The target was a Roadblock/LAMTOR2 domain-containing protein from Agaricomycetes.

Target sequence: MPAELEQTLSMLSAHRSVLGYILLSRGEQVSIIRHSGVVFEGDQGKKYAAVIRRIVESVQTGLEEDSIRFMRIRTKRHELMISPDQRYLLAVLHDPAI

Starting nanobody, numbered sequentially along the chain: QVQLQESGGGLVQPGGSLRLSCAASGFTSGPYLDSWVRQAPGEGREWVSSIWWDSGSGYYADSVKGRFTIARDNVKNTLYLLMDSLKSDDTAVYYCARVTLLEISVSWGQGTQVTVSS

The predicted pose of the binder on its target:
Amino acid sequence: MPAELEQTLSMLSAHRSVLGYILLSRGEQVSIIRHSGVVFEGDQGKKYAAVIRRIVESVQTGLEEDSIRFMRIRTKRHELMISPDQRYLLAVLHDPAI
Amino acid sequence: QVQLQESGGGLVQPGGSLRLSCAASGFTSGPYLDSWVRQAPGEGREWVSSIWWDSGSGYYADSVKGRFTIARDNVKNTLYLLMDSLKSDDTAVYYCARVTLLEISVSWGQGTQVTVSS
Repeated sequence: MPAELEQTLSMLSAHRSVLGYILLSRGEQVSIIRHSGVVFEGDQGKKYAAVIRRIVESVQTGLEEDSIRFMRIRTKRHELMISPDQRYLLAVLHDPAI
Repeated sequence: QVQLQESGGGLVQPGGSLRLSCAASGFTSGPYLDSWVRQAPGEGREWVSSIWWDSGSGYYADSVKGRFTIARDNVKNTLYLLMDSLKSDDTAVYYCARVTLLEISVSWGQGTQVTVSS
């Protein structure tokens, strides 16, 4: 694991507003590379991984030659930020209220 | 890759105030999280404050809440830390950092020294 990636994830998970993150592999099979926060543990984390991948794929299909850089999904209590990188798919769940 | 440069540190008496600046140059695409982190002599790095790129308000460590204010000037592409009611245990090198979500990376400034001494 690159030291810079470790540092980046550590800074995100240390932020008081962040409930957790989930880092997924890019590819046909969803693979959870790393996660933080109870919200992303166990079976719930697997469900999040599958849902996040499907959301990104569905929207990307509709964009054709354009590509998703960033998605923000605001729920009643939280905000899920999704950043599809070439290497990974990063999702951060945080509290947008301050 | 963004380049960050801090300034505004110095020597100040307890109860005094300082404003730190972190000028960002270069391109940052998409969402990012800007932070101030400090390191006292012989200590590890301690998170001080952070602000998301699209927020008007930030988050603070309990040790500085009510005394420090993080702010951002988007026209100047500059992050600020306004420090009031300074105490001797605020003495540290202060760094700014930017976490860029799209690249999953962090950039650091070189640091600026703040010394609070009577």

All structures and shifts in binding described here were computed, and none was measured.

The first design made the changes S29D+L102G in the binder. Ser29, in CDR1, had grazed the target's Arg69, and Leu102, in CDR3, had rested against it. Predicted binding was stronger, and this became the baseline. Asp29 formed a salt bridge with Arg69, while Gly102 left that residue and its neighbors Leu101 and Ile104 reached target Leu90 and Leu9, respectively. Charge pairing, a better-seated CDR3 or both may have helped.

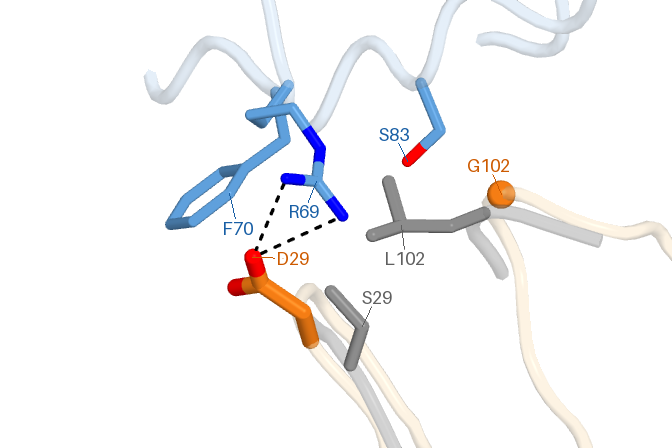
S29D+L102G near target Arg69, Phe70 and Ser83, with old side chains gray, new ones orange and target residues blue. These views use one predicted model apiece and draw its polar contacts as dashes; the text follows the consensus of the predictions, so the two can differ.

L101I+I104W altered two hydrophobic CDR3 residues. Leu101 had touched the target's Leu12, Met81, Leu90 and Val92, and Ile104 its Leu5, Thr8, Leu9, Tyr88 and Leu90. The design ranked lower. Ile101 lost Leu90 and Val92, while Trp104 lost Leu9 and spread toward target Ser83 and Asp85. Its wider reach apparently did not make up for the disturbed aliphatic packing.

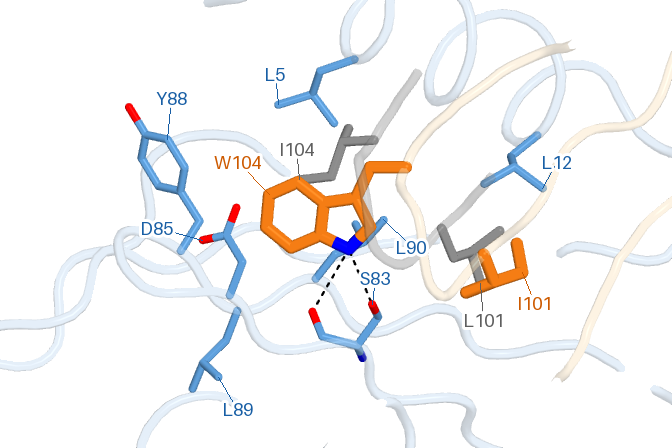
L101I+I104W among target Leu5, Leu12, Ser83, Tyr88 and Leu90.

In P31I+V99E, the replaced proline had lain against target Phe70, and the valine against Met11 and Leu12 of a target helix. The calculation strongly disfavored the pair and gave no reliable bound structure. Burying a carboxylate against nonpolar side chains is a plausible cause, though losing proline could also have loosened CDR1.

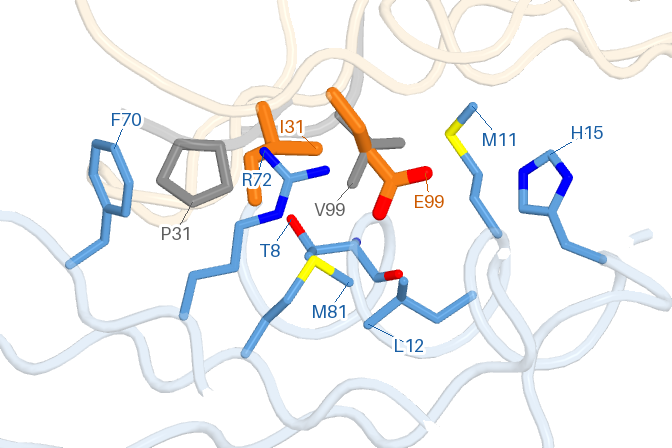
P31I+V99E with target Met11, Leu12 and Phe70.

D29F+S105A replaced the aspartate paired with target Arg69 and a serine that skimmed target Glu4 and Thr8. The result was a poorer predicted binder. Phe29 still leaned on Arg69 but could not balance its charge, and Ala105 stayed peripheral, so the missing salt bridge was the likelier cost.

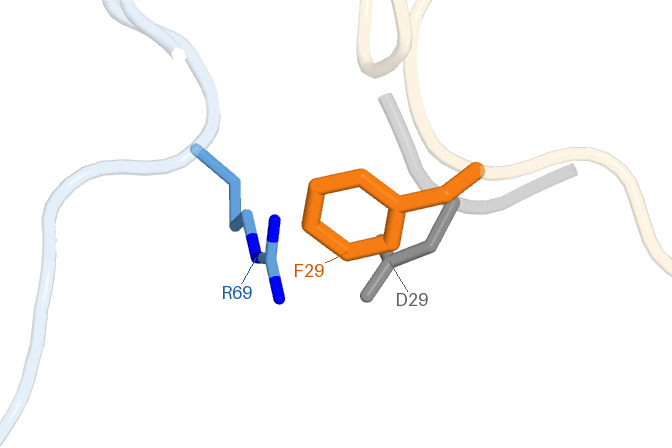
D29F beside target Arg69.

D29L+S50K changed the same aspartate along with CDR2's Ser50, which sat against target His15. Predicted binding was much weaker, and the binder could not be placed with confidence. Besides the loss of the Asp29 charge, a long cationic lysine may have fitted badly beside the target loop bearing His15 and Arg16.

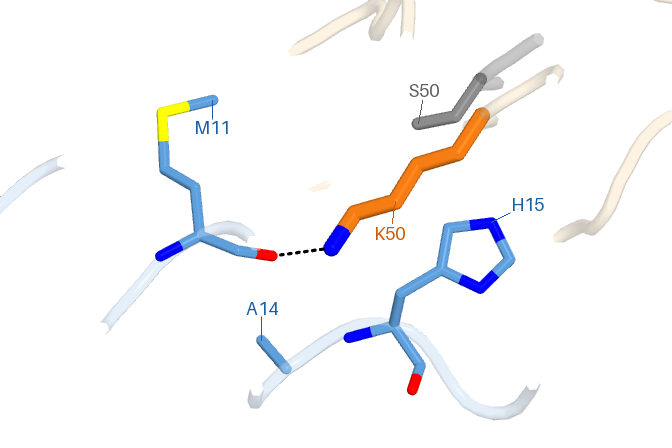
S50K near target Met11, Ala14 and His15.

With D29T+G102F, the partner of target Arg69 was exchanged together with a glycine that lightly met target Ser83, Pro84 and Asp85. This design was inferior by the score. Thr29 held no steady contact, Phe102 lay against Arg69, and CDR3 gave up the contacts with target Leu90 and Leu9 gained in the first design. That reversal suggested that bulk at 102 hindered the seating of its neighbors.

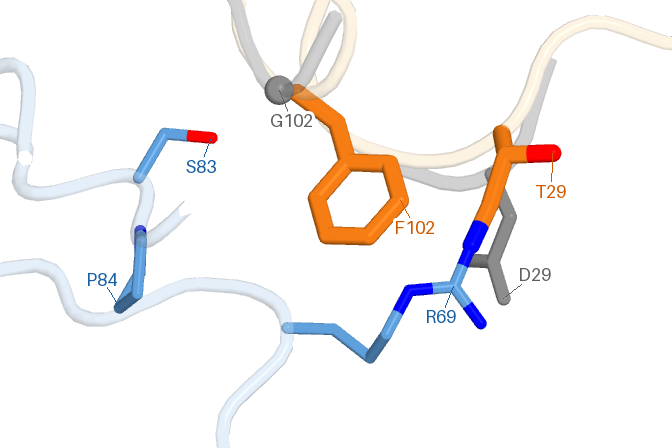
D29T+G102F with target Arg69, Ser83 and Pro84.

L101S+E103N acted on the leucine lodged among target Leu12, Met81, Leu90 and Val92, and on a glutamate at the edge of target Asp85. It ranked far lower, with no dependable model of the complex. Serine was probably too small and polar to cover that hydrophobic patch, although the two changes were not separated.

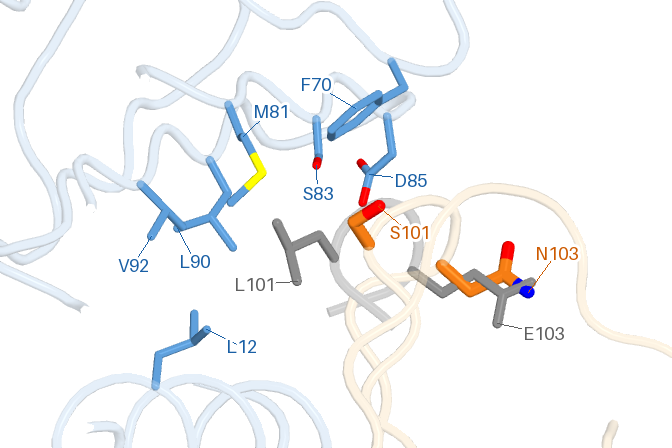
L101S+E103N with target Leu12, Met81, Asp85, Leu90 and Val92.

Before L33H+W53M, the binder's Leu33 had touched target His15, and Trp53 had covered target Phe70, Arg72 and Met81. The calculation disfavored the design. His33 kept the His15 contact, but Met53 only brushed Arg72, and binder Tyr60 lost its backbone hydrogen bond to target Arg16. A flexible methionine seemed a poor substitute for the broad indole ring.

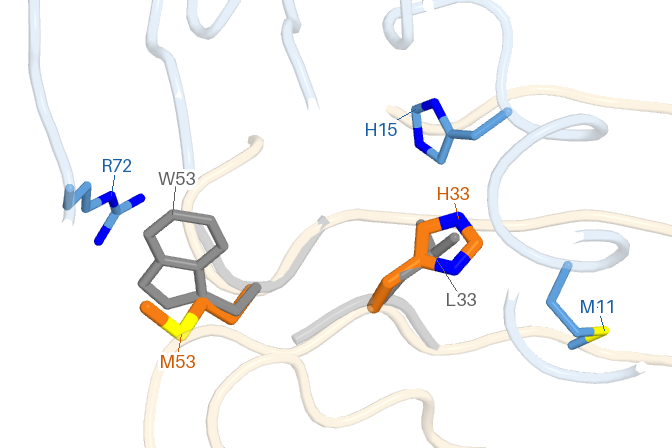
L33H+W53M near target Met11, His15 and Arg72, with the old binder laid onto the new pose.

D54T+V106Y involved Asp54, salt-bridged to target Arg72, and Val106, which met the target helix at Gln7 and Met11 and hydrogen-bonded through its backbone to Thr8. This was a much poorer predicted binder, and its placement was uncertain. Either the loss of the ion pair or crowding of the helix by tyrosine could have been responsible.

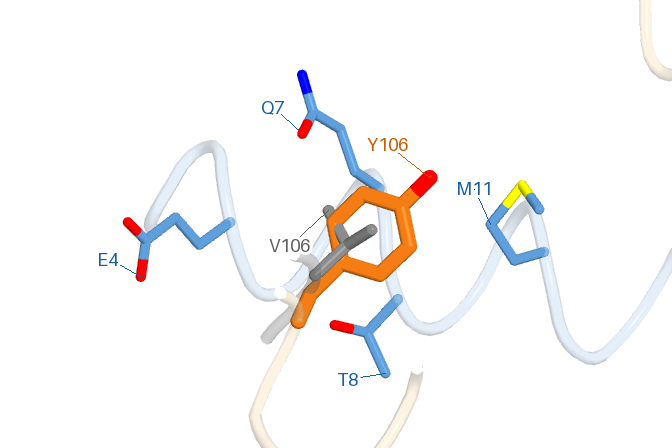
V106Y beside target Glu4, Gln7, Thr8 and Met11.

S50K+I104Y returned to the serine next to target His15 and the isoleucine enclosed by target Leu5, Leu9, Tyr88 and Leu90. Predicted binding was weaker. No trustworthy structure emerged, so contacts could not explain the result. Both designs containing Lys50 shared this uncertainty, hinting at limited room there, though Tyr104 may also have been too large.

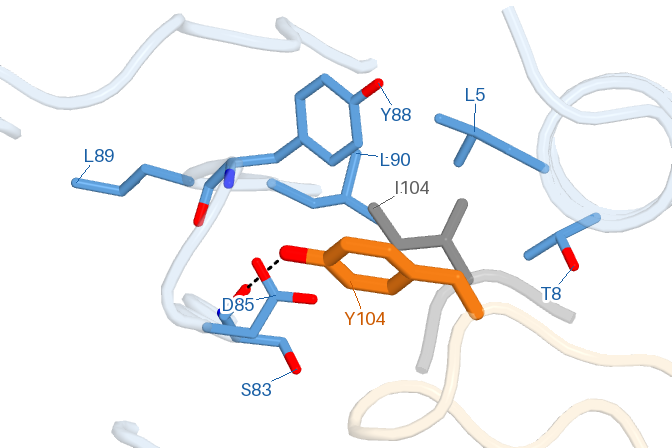
I104Y among target Leu5, Thr8, Tyr88 and Leu90.

In Y59K+G102Y, the original Tyr59 had lain along target His15, Arg16 and Ser17 and hydrogen-bonded to the backbone of Asp95, while Gly102 had bordered target Ser83. The design ranked below the baseline. Lys59 touched target His15 and Ile98 but not Arg16, perhaps through charge repulsion. Tyr102 met target Arg69 as phenylalanine had, and the same CDR3 contacts with Leu90 and Leu9 disappeared.

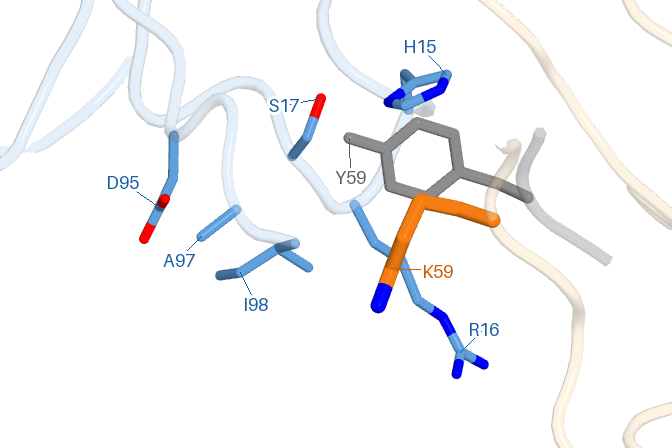
Y59K with target His15, Arg16, Ser17, Asp95 and Ile98.

D54W+G102K replaced the acidic partner of target Arg72 and that same lightly engaged glycine. By the score it was inferior. Trp54 rested on target Arg72 and His94, and Lys102 made hydrogen bonds to target Ser83 and the Pro84 backbone. These additions apparently did not repay the lost salt bridge.

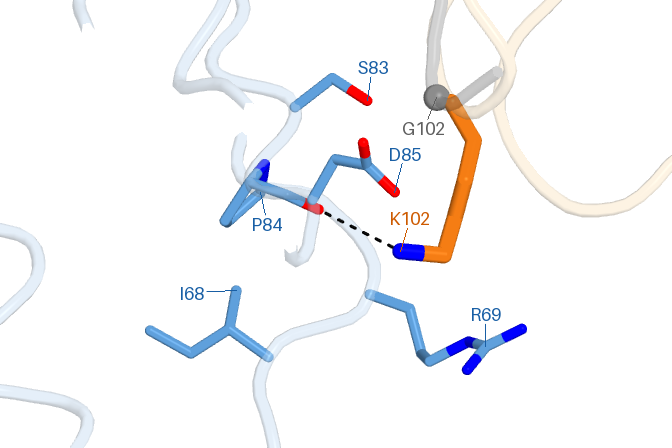
G102K near target Arg69, Ser83, Pro84 and Asp85.

W52R+D54W lay wholly in CDR2, where Trp52 had hydrogen-bonded to target Ser17 and contacted Val18 and Met81, and Asp54 had paired with target Arg72. The design was heavily disfavored by the calculation, which found no convincing binding mode. Arg52 probably suited the partly nonpolar site poorly, and the loop had also become more positive near Arg72.

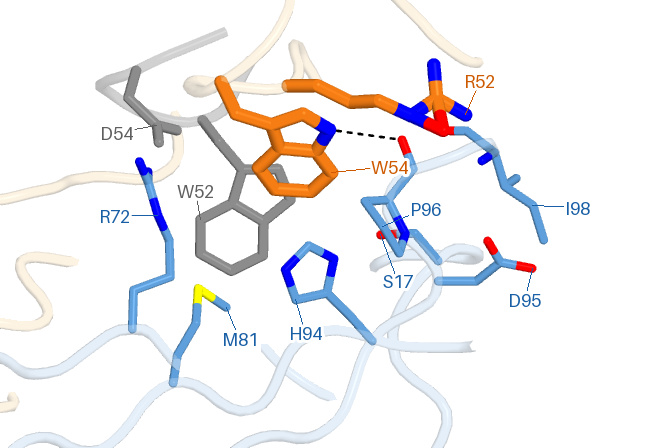
W52R+D54W with target Ser17, Arg72, Met81 and His94.

D29W+L101W put tryptophans in place of the aspartate at target Arg69 and the leucine facing target Leu12, Met81, Leu90 and Val92. Predicted binding was far weaker, and the complex was not confidently modelled. An indole may have overfilled the leucine's site, compounding the loss of the salt bridge.

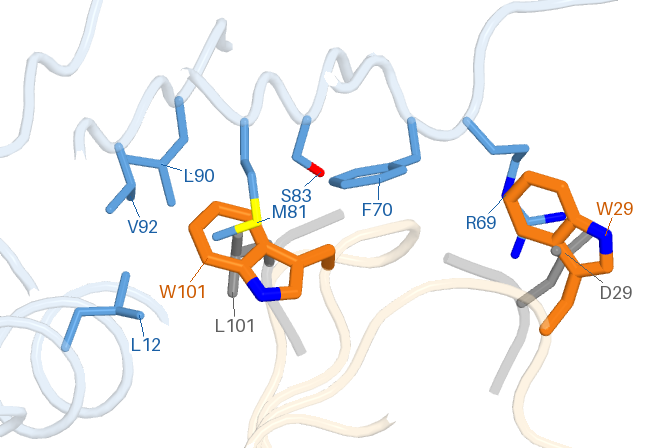
D29W+L101W with target Leu12, Arg69, Met81 and Leu90.

D29E+V99R lengthened the acid paired with target Arg69 and replaced the valine on target Met11 and Leu12. It ranked far below the baseline, without a reliable bound arrangement. Since glutamate kept the negative charge, suspicion fell on Arg99. Together with the earlier Glu99 design, this suggested that the site tolerated neither charge.

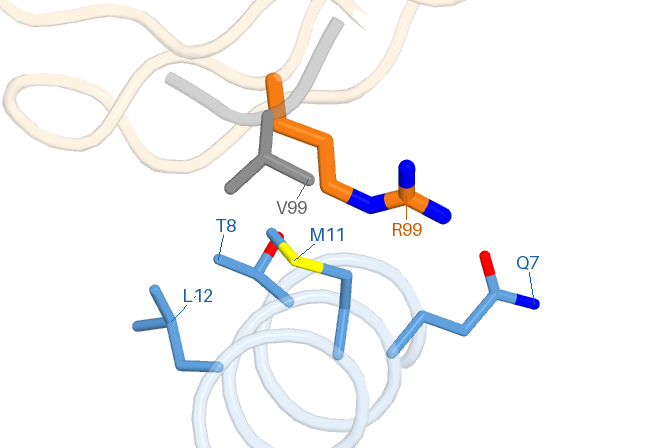
V99R beside target Gln7, Thr8, Met11 and Leu12.

L33T+Y59N changed two binder residues in contact with target His15, the tyrosine also reaching Arg16, Ser17 and Asp95. The calculation favored this design, which became the baseline. Thr33 hydrogen-bonded to His15 and Asn59 lay against Arg16. Framework residues Val37, Trp47 and Trp108 gained contacts with the target helix, although CDR3 lost some packing. Smaller polar groups may have let the binder settle closer around the His15 loop.

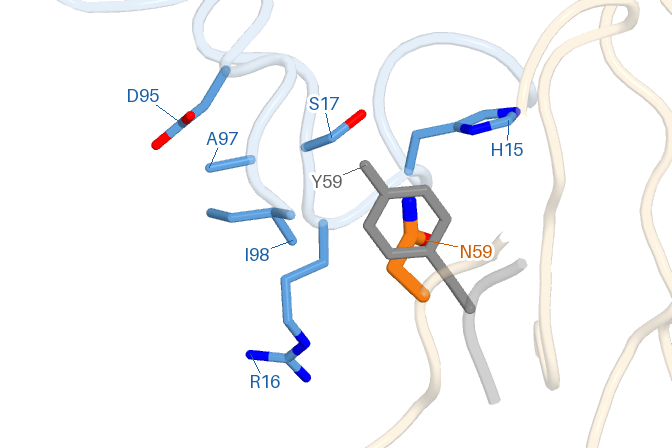
Y59N with target His15, Arg16, Ser17 and Asp95.

On that background, I104V+V106L shortened the residue touching target Leu5, Tyr88 and Leu90 and lengthened the one on target Gln7 and Thr8. The pair was superior by the score and was carried forward. Val104 kept its predecessor's partners and added target Leu9, while Leu106 reached target Met11 but lost the backbone hydrogen bond to Thr8. Better aliphatic fit along the helix seemed to outweigh the hydrogen bonds lost here and nearby.

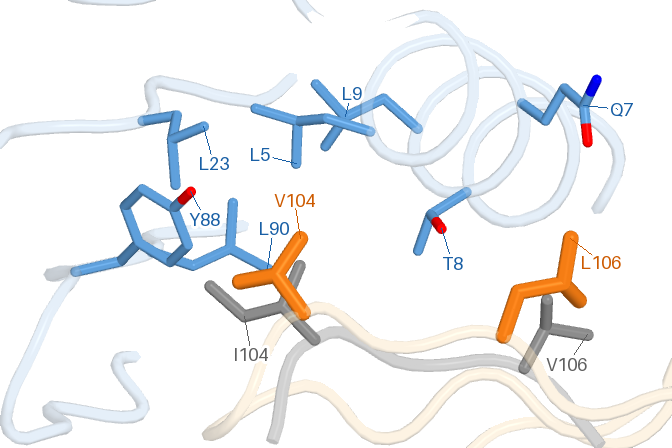
I104V+V106L among target Leu5, Gln7, Thr8, Leu9, Tyr88 and Leu90.

T33W+V104F replaced Thr33, by then only grazing target Leu12 and His15, and the valine among target Leu5, Leu9, Tyr88 and Leu90. The design was a far poorer predicted binder. Trp33 engaged Leu12 and His15, but binder Asn59 and Tyr60 lost their hydrogen bonds to target Arg16. Phe104, like Trp104 earlier, traded Leu9 for target Ser83 and Asp85. The larger rings may have pushed the binder out of its close fit.

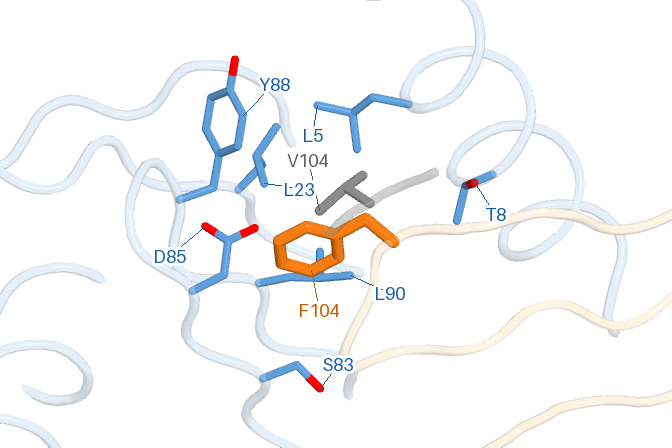
V104F among target Leu5, Ser83, Asp85, Tyr88 and Leu90.

The best design overall carried S29D+L33T+Y59N+L102G+I104V+V106L. It ranked far higher than the starting nanobody, and its interface was predicted with confidence.

Final sequence: QVQLQESGGGLVQPGGSLRLSCAASGFTDGPYTDSWVRQAPGEGREWVSSIWWDSGSGNYADSVKGRFTIARDNVKNTLYLLMDSLKSDDTAVYYCARVTLGEVSLSWGQGTQVTVSS

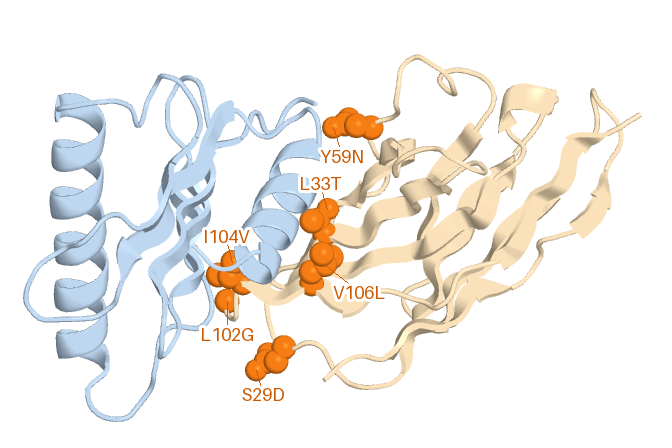
The whole final complex, with the target pale blue, the binder pale orange and side chains that differ from the start as orange spheres.

Because changes always came in pairs, the preferences of single positions remained inferences. For the hydrophobic surface formed by the target's helix and strands, the predictions favored modest aliphatic side chains in CDR3: Val99 and Leu106 at target Thr8 and Met11, Leu101 at target Leu90, and Val104 among target Leu5, Leu9, Tyr88 and Leu90. Glycine at 102 appeared to help this loop settle.

Around that core, the favored binder met each of three target arginines with an acid, pairing Asp29 with Arg69, Asp54 with Arg72 and the unvaried Asp62 with Arg16. It kept Trp52 against target Val18 and Met81, and Trp53 and Pro31 against target Phe70. Near target His15 and Arg16, it used the small polar residues Thr33, Ser50 and Asn59.

The calculation disfavored designs that removed the acid at 29 or 54, replaced either CDR2 tryptophan, put a charge at 99 or lysine at 50 or 59, or exchanged Leu101. It also disfavored those with aromatic rings at 33, 102, 104 or 106, even where the larger side chain touched more of the target.